The target is the bacterial UPF0235 protein J4N63_11135, or one domain of it: MAQKTQKIRITARLQPRASRDELPGRNDEGTMRARVKAAPADGAANAALLKLLARRLGIAKSKVSLVSGARARNKIVEIEGVTEAVIRKIIRHEGRLK

The starting binder is a nanobody (VHH): EVQLLESGGGEVQPGGSLRLSCAASGFTFGGYAMSWYRQAPGKQREWVSVIFSEGETQYAESVKGRFTISRDNAKNTLYLQMSSLRAEDTAVYYCVRPSYPLFLNPNSPGDYWGQGTLVTVKP

Backbone model:
């Protein structure tokens, strides 16, 4: 069994006011794209991002947190309880380089 | 093929400054985020800084305020300006093109690494 309990940091590029919540893949820069319906105001889009990731990974929301980039285009998200390999699977089939 | 070649390392006194460069080739440099990592003797590799293609930067807390990452996309070159250097900054510094998706962890599969350049801060 692989080691768990490690914290994994990944960058995400968040698009608010999208037609649906989704992880469409990665951009050309390699950053995970995330789209959420929520508006950017009052942290709603950030909260929706964390909820989306937790739901897609099948883990508790408390295991996903925003560690930097609250007002930036690129977010650093910290995820506990999954490996990089699992995260790669939820986004590997999207984006411009697939 | 992707190639990353660091330069600018050397010996420096505490409080001193150095500028590291990384010459990149084999890919469309301006389309990628680029990172610096470092490895002190006997320690794990650690992330230092990242710069995104649009110029946004982020730093590990241990170097924030002392190090500045920058890029020159016309020259395919990544830079790290280090100032107020301390003994704990002694390490081999690596230029890294991160894999997909972009993780900020050491040993992510598929990252491209340069050979490294040694920075020694003498006591």

The site on the target combines strands carrying Ile8 to Thr11, Arg13, Ser68, Asn74 and Ile76, a helix carrying Glu84, Ile87 and Arg88, and loops that include Arg26, Glu29 and Arg73. Numbering is sequential along each chain and follows no antibody scheme. All structures and binding effects here are computed from models, not measured. Each candidate is built from and compared with the current lead, initially the starting nanobody.

Is predicted binding preserved in the candidate carrying F52I and L102R? The binder's Phe52, in CDR2, rests against target Thr11 and Asn74, while its Leu102, in CDR3, touches target Thr11 and makes backbone hydrogen bonds with Thr11 and Gly30. No, it's reduced. The candidate cannot be placed reliably on the target, and neither mutation can be blamed alone.

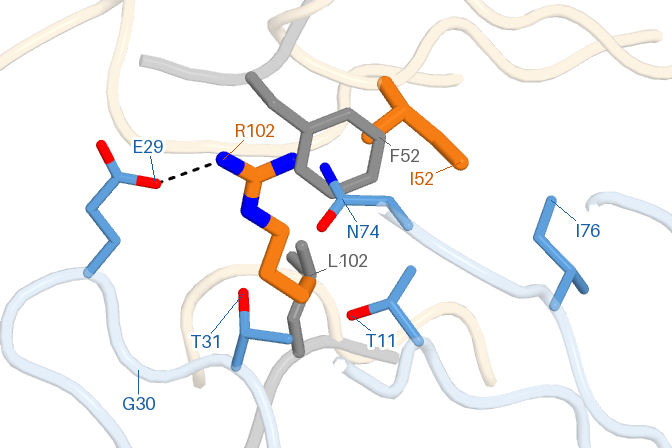
F52I and L102R near target Thr11, Gly30 and Asn74, with old side chains in gray, new ones in orange and target residues in blue. Throughout, dashed lines are the polar contacts of just the one model drawn; the text follows the consensus of the predictions, so the two can differ.

Does Y100D undermine the current lead's modelled binding? In CDR3, Tyr100 lies against target Arg26, Glu29 and Gly30, and its backbone hydrogen-bonds to Arg88. Yes, it undermines it severely. No dependable pose emerges. In this setting the ring may provide needed packing, or an aspartate may sit too near the negative charge of target Glu29.

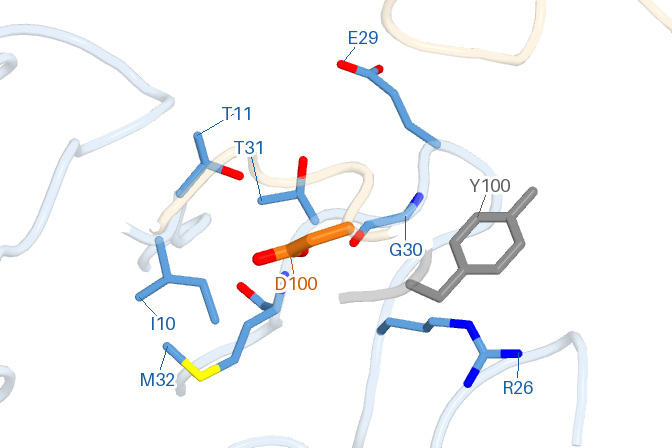
Y100D laid onto the earlier design's pose, near target Arg26, Glu29 and Gly30.

Good or bad for predicted binding: G31E? Gly31, in CDR1, shares a backbone hydrogen bond with target Glu29. The mutation is bad. The pose is uncertain, so repulsion between the two glutamates is only a possibility, as is a loss of the flexibility that glycine allows.

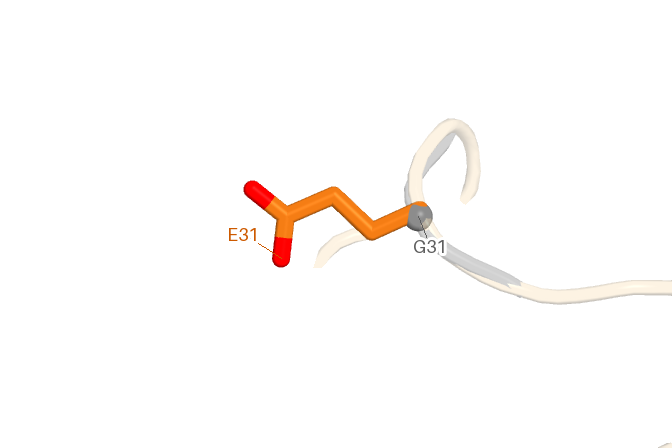
G31E laid onto the earlier design's pose, with no target residue close enough to draw.

Is modelled binding preserved with E56Y, which replaces a CDR2 glutamate that hydrogen-bonds to target Asn74? No, it's greatly reduced. There is no trustworthy pose to inspect, but a bulky ring is probably a poor substitute for the carboxylate. The starting nanobody remains the current lead.

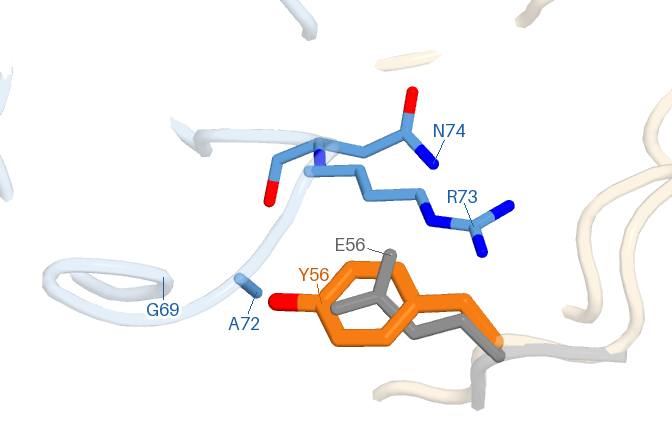
E56Y laid onto the earlier design's pose, beside target Ala72, Arg73 and Asn74.

Does A33L, which enlarges a CDR1 alanine touching target Glu29, undermine what the current lead does well? No, it builds on it, improving predicted binding. Leu33 still touches that glutamate and adds a backbone hydrogen bond to it. A closer fit here may outweigh the contacts CDR3 loses with target Ile10, Thr11 and Arg88. A33L is carried forward.

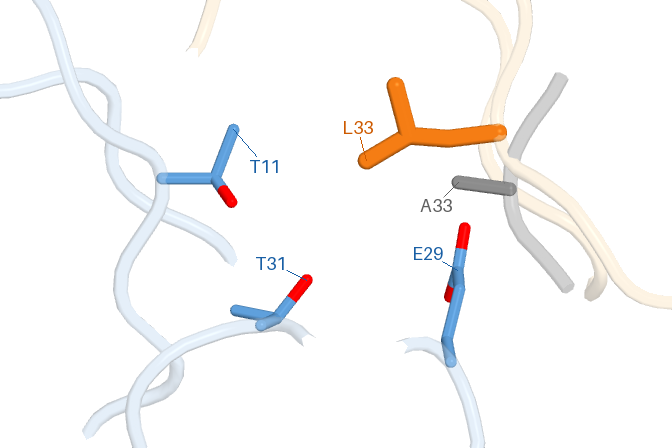
A33L beside target Thr11, Glu29 and Thr31.

Is S108L good or bad for computed binding, given that Ser108 in CDR3 hydrogen-bonds to target Glu84? Neither good nor bad. Leucine leans against the same glutamate without the bond, suggesting that the bond is minor or that packing compensates. The current lead keeps serine.

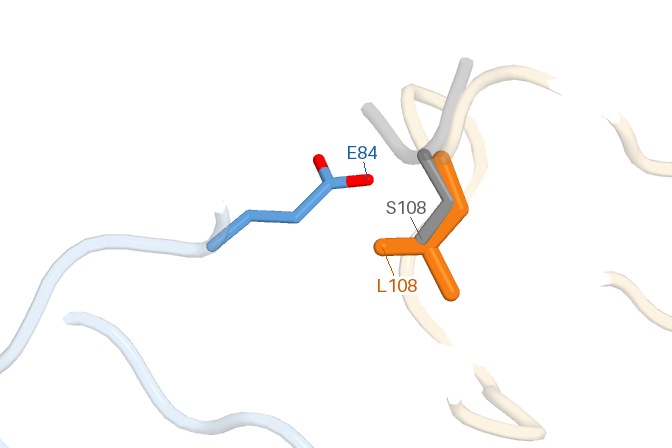
S108L next to target Glu84.

Is predicted binding preserved in the Y100K candidate, now that binder Tyr100 only grazes target Arg88? Yes, essentially preserved. Lysine packs against that arginine but brings two positive charges close together, and the effects may cancel. The mutation is not kept.

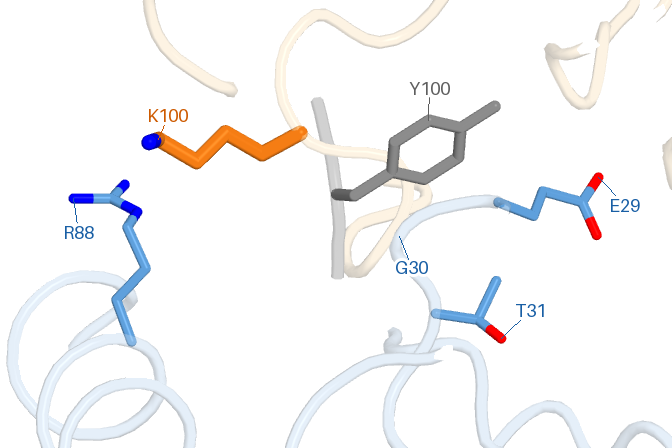
Y100K with target Glu29, Gly30, Thr31 and Arg88.

Do Q58T and N105E together undermine the current lead? Gln58, in CDR2, hydrogen-bonds to target Ser68 and the Asn74 backbone and touches Ile76. Asn105, in CDR3, touches target Ile8 and bonds to the Arg9 backbone. Yes, predicted binding falls. Glu105 retains those contacts and adds a salt bridge to target Arg9, but Thr58 keeps only the contact with Ile76. The lost hydrogen bonds may outweigh the new charge pair, although neither mutation is tested alone.

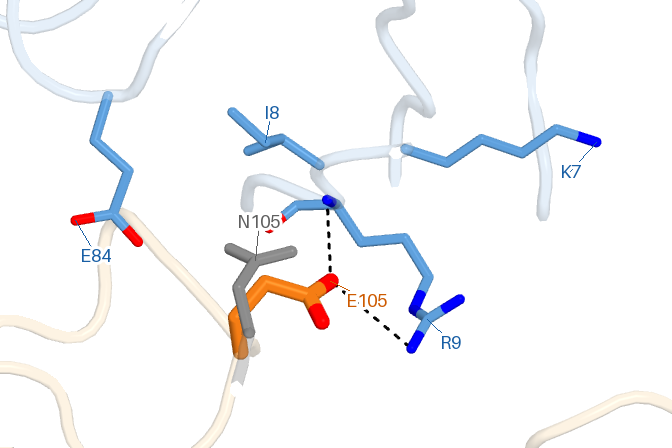
N105E among target Lys7, Ile8, Arg9 and Glu84.

Good or bad for modelled binding: G31S with Q58N? Binder Gly31 now only brushes target Glu29, while binder Gln58 engages Ser68, Asn74 and Ile76. The pair is good, and both mutations join the current lead. Ser31 makes no steady target contact, and Asn58 keeps glutamine's interactions with a shorter side chain. Elsewhere, framework Trp47 meets target Arg9 and binder Glu56 bonds to the Arg73 backbone, while binder Ser108 loses its bond to Glu84. The shorter amide may help CDR2 settle, but the credit cannot be divided.

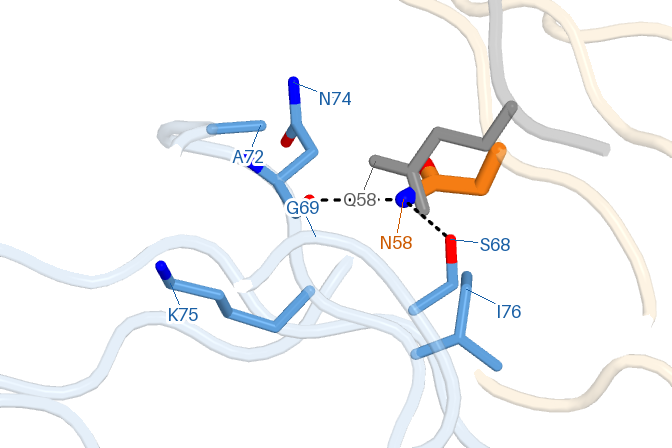
Q58N near target Ser68, Asn74 and Ile76.

Is predicted binding preserved when E56W is combined with F103H? Binder Glu56 touches target Ala72 and hydrogen-bonds with Arg73 and Asn74. Phe103, in CDR3, nestles among target Ile8, Ile10, Glu84, Ile87 and Arg88. No, it's sharply reduced, and the pose becomes unreliable. Either change could be responsible, since one removes a well-connected carboxylate and the other puts a smaller, more polar ring among isoleucines.

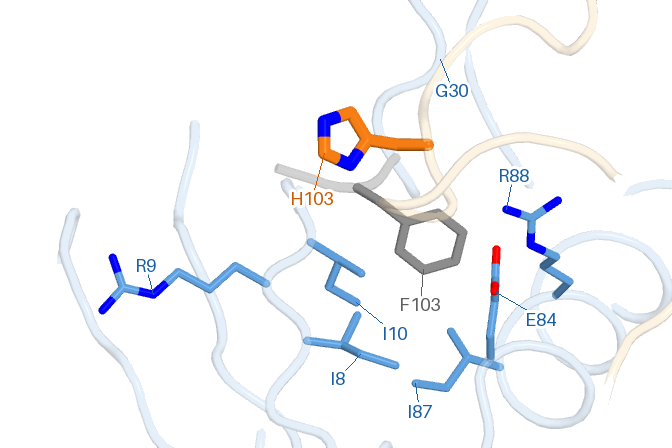
F103H among target Ile8, Ile10, Glu84, Ile87 and Arg88.

Does Y100D undermine the current lead as it now stands, with binder Tyr100 hydrogen-bonding to target Arg26 and lying against both Arg26 and Arg88? No, it builds on it, with a large predicted gain, and is kept. Asp100 forms salt bridges with both arginines. Binder Leu102 gains contact with target Arg26 but loses its backbone bond to Gly30, and binder Ser108 regains its bond to Glu84. The same mutation does very poorly in the starting nanobody, so some combination of A33L, G31S and Q58N presumably positions CDR3 where a short acid can reach both positive charges.

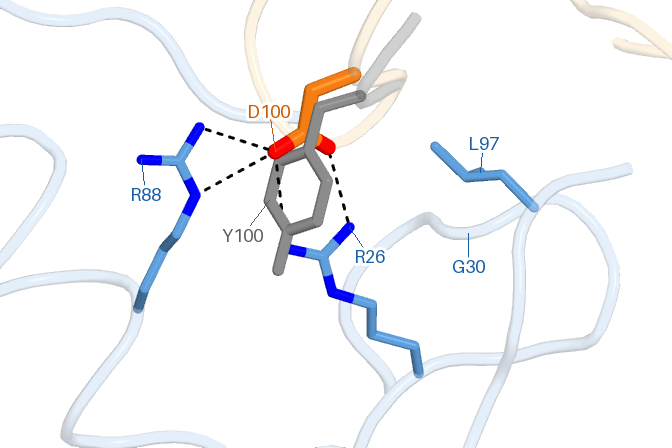
Y100D with target Arg26, Gly30 and Arg88.

Is D100G, which removes the side chain bridging target Arg26 and Arg88, good or bad for computed binding? Very bad. Glycine only skims target Arg26 and Gly30, and CDR2 also loses contacts with Thr31, Ala72 and Arg73. The missing salt bridges are the likeliest cause, perhaps compounded by a looser loop.

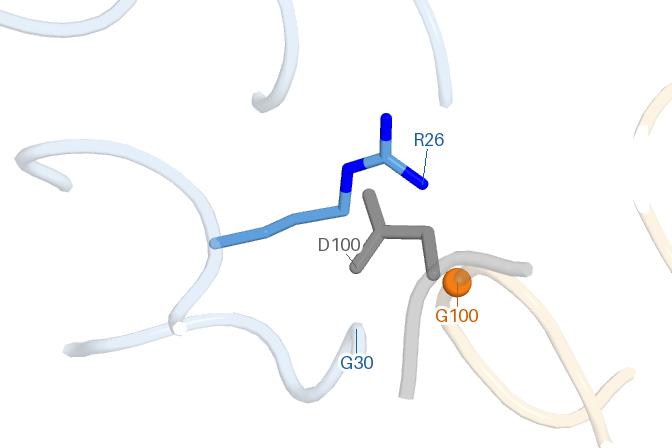
D100G near target Arg26 and Gly30, with the old binder laid onto the new pose.

Is modelled binding preserved with F52T, which replaces a ring lying across target Thr11, Glu29, Thr31 and Asn74? No, it's much reduced. Threonine scarcely reaches Glu29 and Asn74. Binder Glu56 gains a salt bridge to target Arg13 but gives up interactions with Ala72, Arg73 and Asn74. The ring therefore seems both to fill space and to keep its CDR2 neighbours in position.

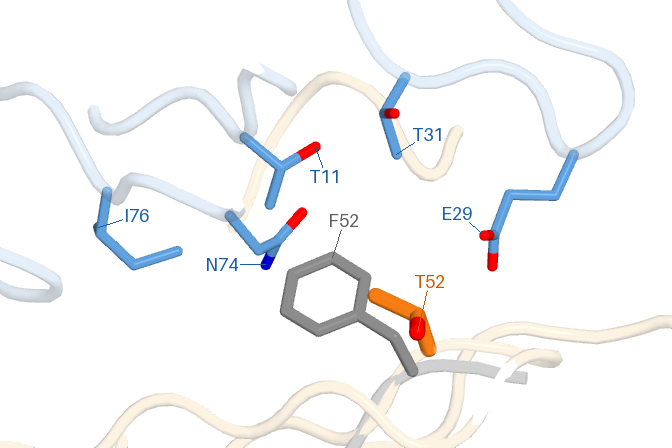
F52T facing target Thr11, Glu29, Thr31 and Asn74.

Does E54D undermine the current lead's predicted binding? Glu54, in CDR2, forms a salt bridge with target Arg13 and a hydrogen bond with Asn74, but sits near the like-charged Glu29. No, the candidate keeps pace. Aspartate retains both partners, avoids the close approach to Glu29 and adds a salt bridge with target Arg73. These contacts do not explain the lack of a gain, and Glu54 stays.

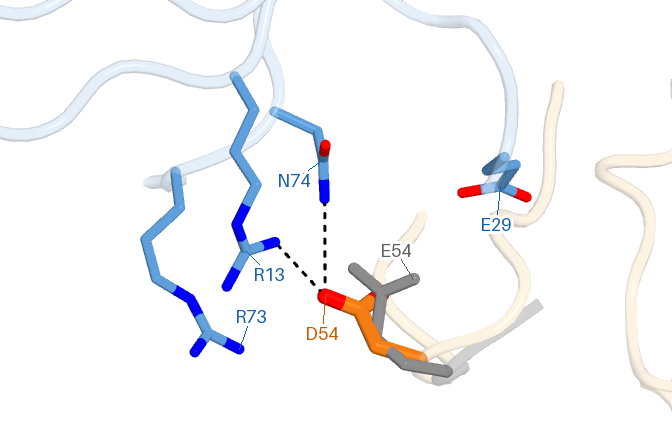
E54D among target Arg13, Glu29, Arg73 and Asn74.

Good or bad for expected binding: Y32N, at a CDR1 tyrosine that hardly meets target Glu29? Neither. Asparagine makes an equally faint contact, suggesting that this side chain contributes little to the interface. The current lead is unchanged.

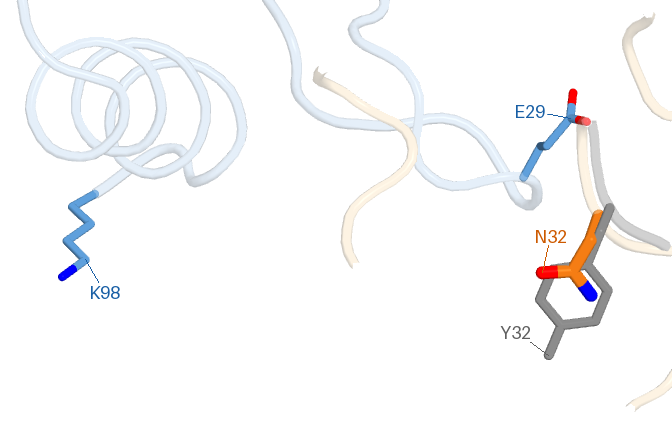
Y32N near target Glu29 and Lys98.

Is predicted binding preserved in the E56L candidate? Binder Glu56 now lies along target Ala72, Arg73 and Asn74, with hydrogen bonds to the latter two and a salt bridge to Arg73. No, it's heavily reduced. Leucine merely rests on Asn74, and binder Asn58 and Tyr59 lose hydrogen bonds to target Asn74 and Ser68, respectively. Together with the tyrosine result, this suggests that bulk cannot replace the carboxylate's polar network.

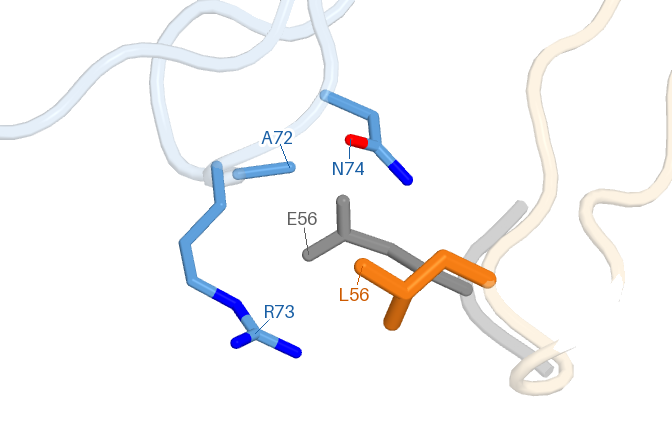
E56L beside target Ala72, Arg73 and Asn74.

The best design overall carries G31S, A33L, Q58N and Y100D, has a confidently modelled interface, and is predicted to bind far better than the start: EVQLLESGGGEVQPGGSLRLSCAASGFTFGSYLMSWYRQAPGKQREWVSVIFSEGETNYAESVKGRFTISRDNAKNTLYLQMSSLRAEDTAVYYCVRPSDPLFLNPNSPGDYWGQGTLVTVKP

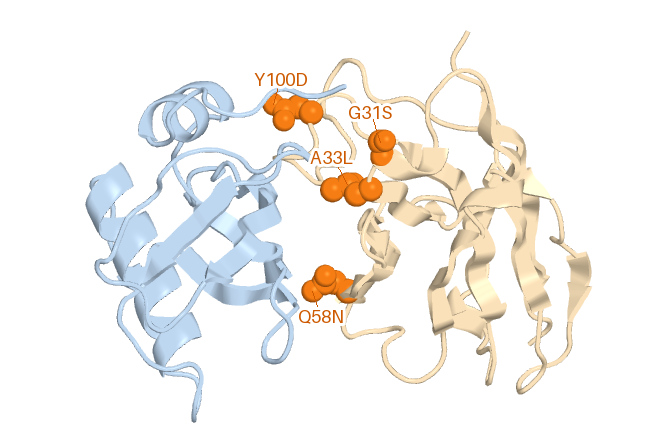
The whole final complex, with the target in pale blue, the binder in pale orange and the side chains changed by G31S, A33L, Q58N and Y100D as orange spheres.

Against this target, the predictions favor acidic side chains facing the arginines, with nonpolar packing alongside. In CDR3, that means aspartate at position 100, bridging target Arg26 and Arg88, although its benefit appears only in the design already carrying Ser31, Leu33 and Asn58. Binder Leu102 and Leu104 pair their backbones with the target strand at Thr11 and Arg9, and binder Phe103 sits among the isoleucines of strand and helix. These residues look worth retaining, though none is changed alone.

In CDR2, the models favor a large ring at 52, glutamate at 56 for target Arg73 and Asn74, and probably an amide at 58 for target Ser68. In CDR1, they prefer leucine to alanine at 33. There is more freedom elsewhere in the binder: either acid serves at 54, asparagine is tolerated at 32, and leucine at 108.

The predictions argue against shrinking binder Phe52, putting aromatic or nonpolar side chains at 56, placing glutamate at 31, or reducing position 100 to glycine once its aspartate reaches both target arginines.